Editing a minibinder against a bHLH domain-containing protein from Tylenchina

Target sequence: MNSSERKKQTHLRCERQRREAINSGYSELKDLLPASASFTGCKTTNAAILFRAADYVKSLDSSIEKNEEELSKLQTQFAALEMILQQYENFSFDSQTSSVIQLKMLQNFLDKCFESFLANVDVSNYKSLTNSLLMWIERIDFQNMSDALLMPVYKQMK

Starting binder sequence: NYSIDEVSFIVAGLQFKINLKQGLIKINEKRLKELEEEGDPADEEEIEEIKEFIEKAKKLKKRDEKSKERYEEILEELEEEYEEEQGGSDEEEN

This is the structural model for those sequences.
Amino acid sequence: MNSSERKKQTHLRCERQRREAINSGYSELKDLLPASASFTGCKTTNAAILFRAADYVKSLDSSIEKNEEELSKLQTQFAALEMILQQYENFSFDSQTSSVIQLKMLQNFLDKCFESFLANVDVSNYKSLTNSLLMWIERIDFQNMSDALLMPVYKQMK
Amino acid sequence: NYSIDEVSFIVAGLQFKINLKQGLIKINEKRLKELEEEGDPADEEEIEEIKEFIEKAKKLKKRDEKSKERYEEILEELEEEYEEEQGGSDEEEN
């Protein structure tokens, strides 16, 4: 075999190895794609693998953003509910000094509070939650509610 | 006593509102710190909105604190009047 023939044989071997590495990469990529991504009539060409992989990566990015948004909403909702729960526990004062009347008023108020919270507090994002929650707190008017809550309890005791 | 029970309820309710507003302030101060540490220019409008919210919530919390102090004074007066009515009865027995 002369020098020209050896050089040609080396080139053909390197070219085959390069093509085999590329095809192995496509095969690995295809194996990472979900089986449900296959569709009847879909070609299994290298171009089809690339398009499906690009779409899957875009889908994963969208899922990550959606999950991060949902996590943030759940964390905010949990913080708001935990804060309200702490105040519920604190609002339930020392029963040694509290009358049965005050306990009944508190129970009725907290039931109304929860219904009002569900109807008025917007938990869809942080800004809407913060603004709607402050406005909801401001709408609670204990001075005007005390007669409506207290008088029926006094009538029951008589 | 109806008046004492009514004013006591109002004081407790105002404390409930104060505590919730303090919680909202703390949460927003934490978020403000996180945004300022990132230093993203895209967040400048949100940072300003949070600062305005914190100042508004602090003002409203102070209004509730002043109102609670006023009702605490009323409660103390009502309790003193009730005690005087009971104490006057006890003094006659001596």

All structures and outcomes here were predicted by computer, not measured by experiment.

The first mutant was A57M, in the binder's second helix, where alanine rested against target L134. It ranked level with the starting design, which remained the baseline. Methionine met the same leucine, so the extra length apparently added little.

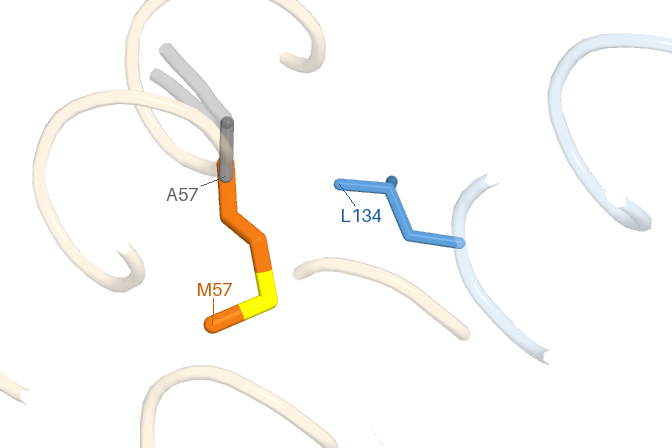
A57M beside target L134, with the old side chain gray, the new one orange and target residues blue. The close-ups each come from a single predicted structure, whose polar contacts are dashed; the text follows the consensus of the predictions, so the two can differ.

N1M+K17L+K21H changed the binder's N-terminus and first helix. N1 had grazed target Y154, K17 had contacted I137 and F142 and hydrogen-bonded to the I140 backbone, and K21 had lain against L134 and I137 while forming a salt bridge with E138. The mutant ranked worse. M1 had no stable partner, L17 met target I140 and F142, and H21 kept only I137. Losing the salt bridge may have hurt, although no edit was isolated.

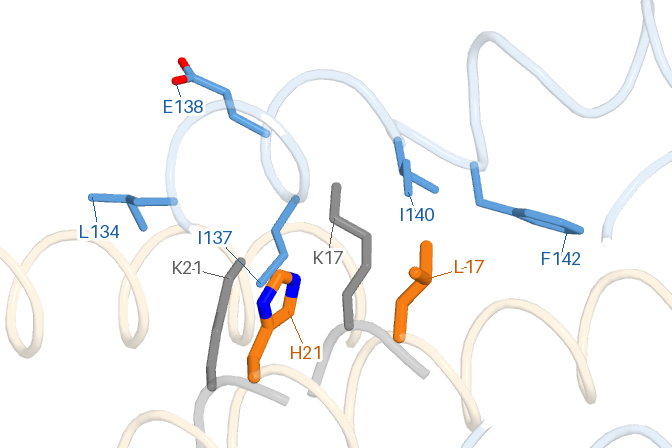
K17L and K21H with target L134, I137, E138, I140 and F142.

In A12F+F16S+E49D, the old A12 had touched target F91 and F93, F16 had touched Q87, F91 and F109, and E49 had paired with K127. The modelled interface deteriorated. F12 reached only F91, S16 merely brushed Q87, and D49 kept the salt bridge. Removing a large ring from this aromatic patch was a plausible cause.

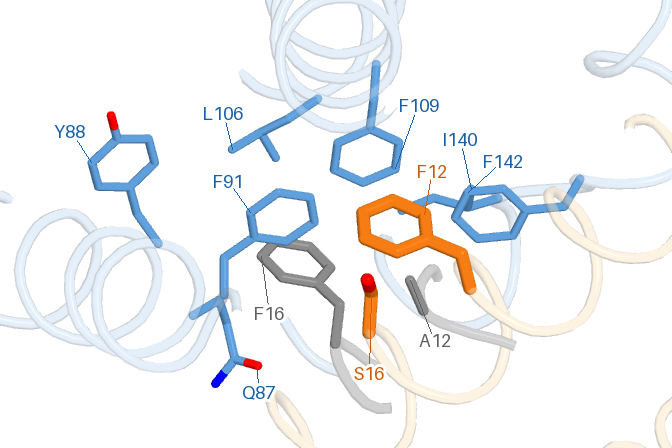
F16S and A12F with target Q87, F91 and F109.

A12M lengthened the alanine next to target F91 and F93. It was computed to be neutral and was not kept. Methionine contacted only F91, suggesting that added bulk found no further surface to use.

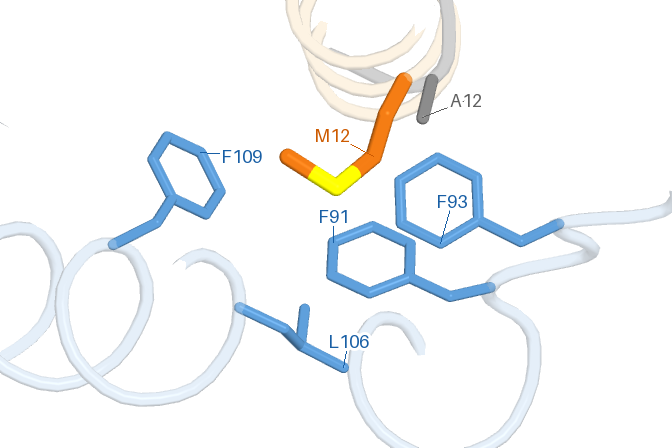
A12M near target F91 and F93.

L24I altered a first-helix leucine lying against target M83, L133 and L134. The ranking was essentially unchanged, and the baseline stood. Isoleucine gave up M83 but retained both leucines, which seemed to suffice.

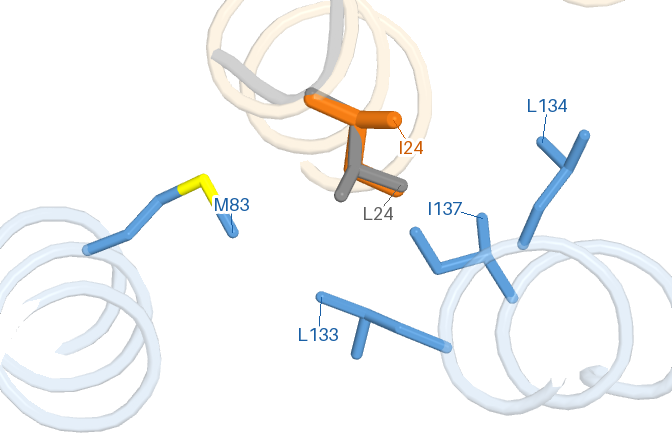
L24I with target M83, L133 and L134.

Next came L20F+F53P+A57G. L20 had sat among target M83, I84, Q87 and I137, F53 against T130 and L134, and A57 against L134. This mutant came out behind in the prediction. F20 exchanged I84 and Q87 for L133 and W136, P53 kept only T130, and G57 scarcely reached L134. Proline and glycine both tend to destabilize helices, so a weakened second helix could explain the result as readily as the larger residue at 20.

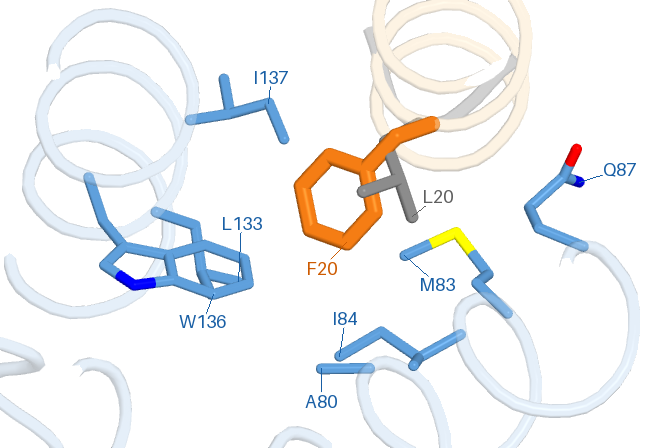
L20F among target M83, I84, Q87, L133, W136 and I137.

L20V+L24A+Y71I shrank both leucines facing target M83 and replaced a second-helix tyrosine that touched Q143. It scored about even with the baseline and was set aside. V20 retained only I137, A24 skimmed M83 and L133, and I71 had no lasting contact. New contacts from binder F16 to target C113 and I137, and from binder I27 to M83, may have compensated.

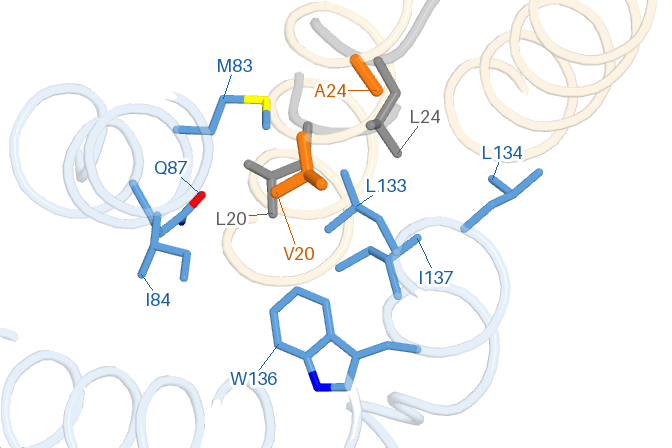
L20V and L24A with target M83, I84, Q87, L133, L134 and I137.

E6Q changed a first-helix glutamate that hydrogen-bonded to target S146 and touched L150, close to the similarly charged D147. The modelled interface improved, and this mutant became the baseline. Q6 kept S146 and L150 and also hydrogen-bonded to D147. The neutral amide probably turned a repulsion into an attraction without changing the side chain's reach.

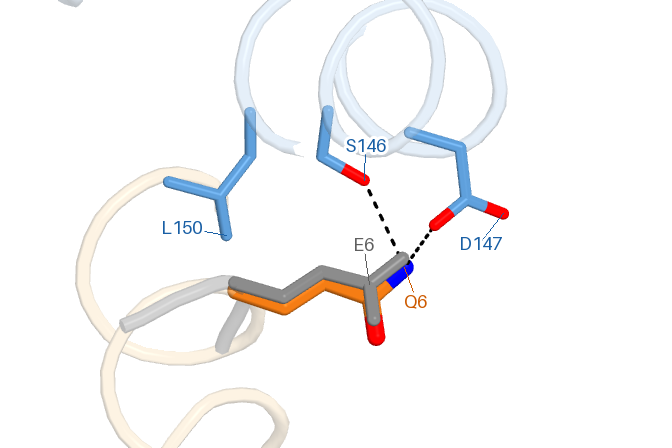
E6Q beside target S146, D147 and L150.

D5T replaced an aspartate that, in the new baseline, hydrogen-bonded to target S95, T97, Y154 and the Q96 backbone and touched L150. The edit made no appreciable difference to the ranking and was not adopted. T5 lay against T97 and L150 without those bonds, implying that they were dispensable.

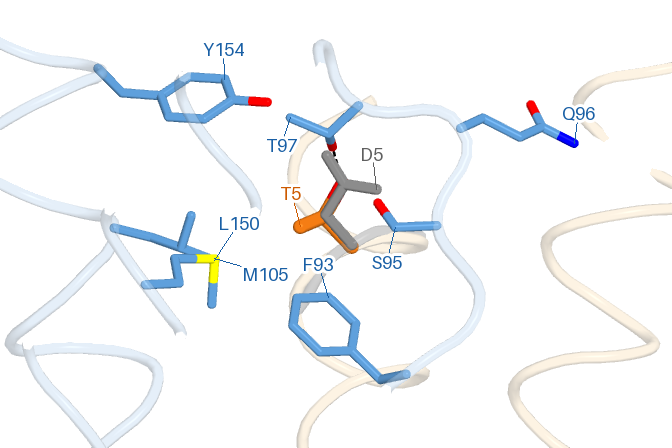
D5T with target S95, Q96, T97, L150 and Y154.

D5T+L14I+K17T combined that edit with changes to L14, which grazed target F142, and K17, which contacted I137, F142 and the I140 backbone. The combination was computed to be favorable, and all three edits entered the baseline. T5 touched target S95 and hydrogen-bonded to its backbone, I14 remained marginal, and T17 kept I137 and F142. Binder F9 gained target M145 and L150 while losing M105 and L149. Since D5T alone had been neutral, the gain presumably needed at least one of the other edits, but the contacts did not clearly explain it.

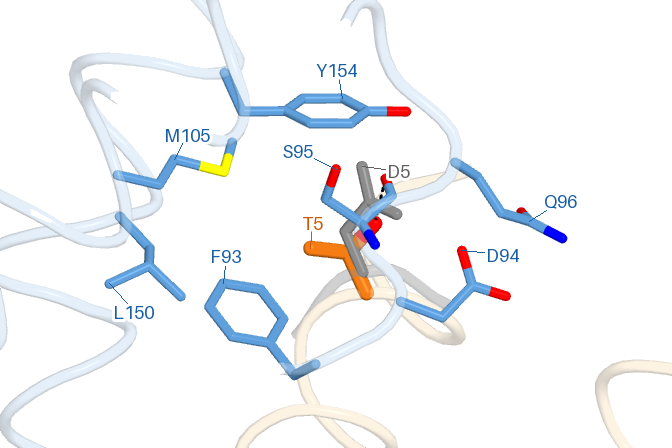
D5T with target S95, Q96, L150 and Y154.

In Y2F+T5S+L60F, the old Y2 had lain against target M151 and Y154 and hydrogen-bonded to the S146 backbone, T5 had held S95, and second-helix L60 had touched L134 and E138. The mutant scored far below the baseline. F2 moved to target I101 and L150, S5 moved to Q102, and F60 added M135. The binder's N-terminal end may have lost its anchoring, partly because phenylalanine lacks tyrosine's hydroxyl, though the edits were not separated.

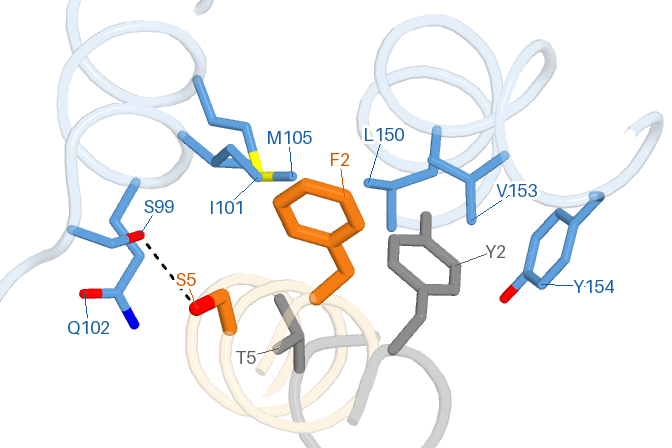
Y2F and T5S with target I101, Q102, L150 and Y154.

The next mutant was F9D+I27L+R63I. F9 had nestled among target F91, F93, F109, F142, M145, S146 and L150, I27 had touched A79 and A80, and R63 had formed a salt bridge with E138. The modelled interface deteriorated sharply. The binder shifted, D9 and I63 made no persistent contacts, and L27 met target Y126. A carboxylate is poorly suited to a hydrophobic pocket, making F9D the likeliest cause, with the lost salt bridge perhaps contributing.

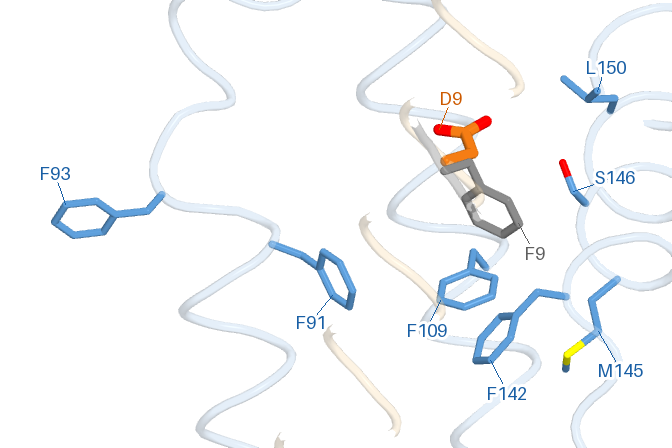
F9D with target F91, F93, F109, F142, M145, S146 and L150.

Q6N+F9L+F16I changed the glutamine bonded to target S146 and D147, the ring in that pocket, and F16, which now touched Q87, Y88 and F91. It ranked worse than the baseline. The shorter N6 bonded to S146 but not D147. L9 met target L106, F109, S146 and L150, losing F91, F93 and F142, while I16 traded Y88 for L110. Reduced reach and reduced aromatic contact could both have mattered.

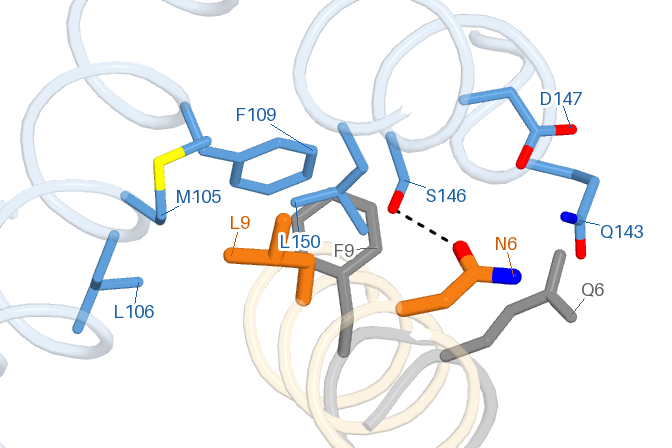
F9L and Q6N with target L106, F109, S146, D147 and L150.

K21I replaced the lysine that lay along target L134 and I137 and paired with E138. The edit was computed to be unfavorable. I21 retained only I137, as histidine had earlier, and binder Y2 and T5 lost hydrogen bonds farther away. Lysine probably suited this site because its carbon chain covered the hydrophobic residues while its charged tip reached the glutamate.

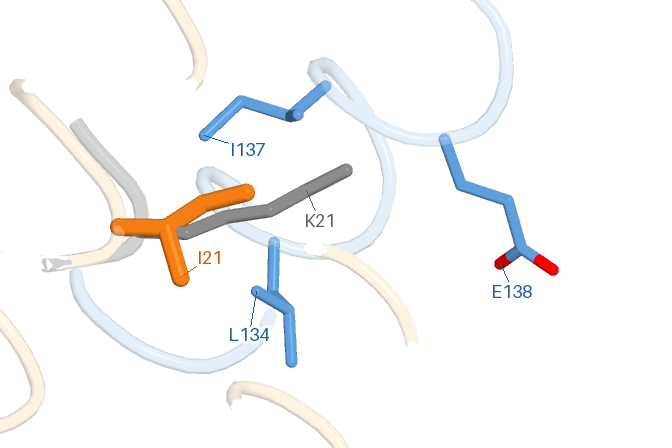
K21I beside target L134, I137 and E138.

G13V+L20F+L60D altered a first-helix glycine just within reach of target F91 and F142, the leucine among M83, I84, Q87 and I137, and the leucine against L134 and E138. It came out far behind in the prediction. V13 contacted F91, F109 and F142, F20 added L133 and W136, and D60 placed a negative charge near E138. Repulsion there, or crowding by the larger side chains, may have outweighed the added contacts.

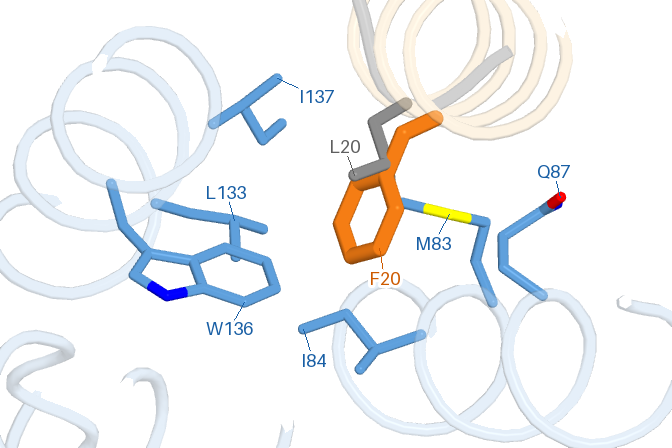
L20F with target M83, I84, Q87, L133, W136 and I137.

The best design overall was D5T+E6Q+L14I+K17T. It ranked far better than the start, and its interface was predicted with confidence.

Final binder sequence: NYSITQVSFIVAGIQFTINLKQGLIKINEKRLKELEEEGDPADEEEIEEIKEFIEKAKKLKKRDEKSKERYEEILEELEEEYEEEQGGSDEEEN

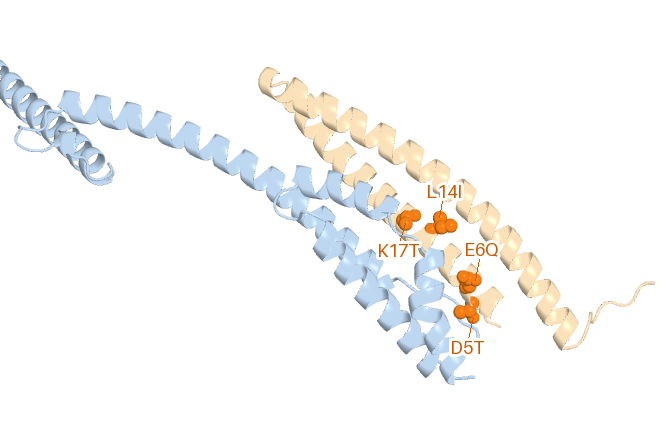
The final complex, with the target pale blue, the binder pale orange and side chains that differ from the start shown as orange spheres.

Against this target, the predictions favored a first helix carrying aromatic F9 and F16 against the hydrophobic surface around target F91, with Y2 beside target M151 and Y154, although these binder residues were only changed in combinations. Single edits gave firmer support for neutral, hydrogen-bonding glutamine at binder position 6, facing target S146 and D147, and for lysine at 21, reaching target E138. Threonines at 5 and 17 and isoleucine at 14 were favored as a set. Binder positions 20 and 24 tolerated smaller aliphatic residues, and methionine at 12 or 57 brought no gain.

The predictions argued against an acid near target D147 and against losing the lysine at binder position 21. With less certainty, they also disfavored charge in the pocket around binder position 9, an acid at 60 next to target E138, phenylalanine at 20, and helix-breaking residues at 53 and 57.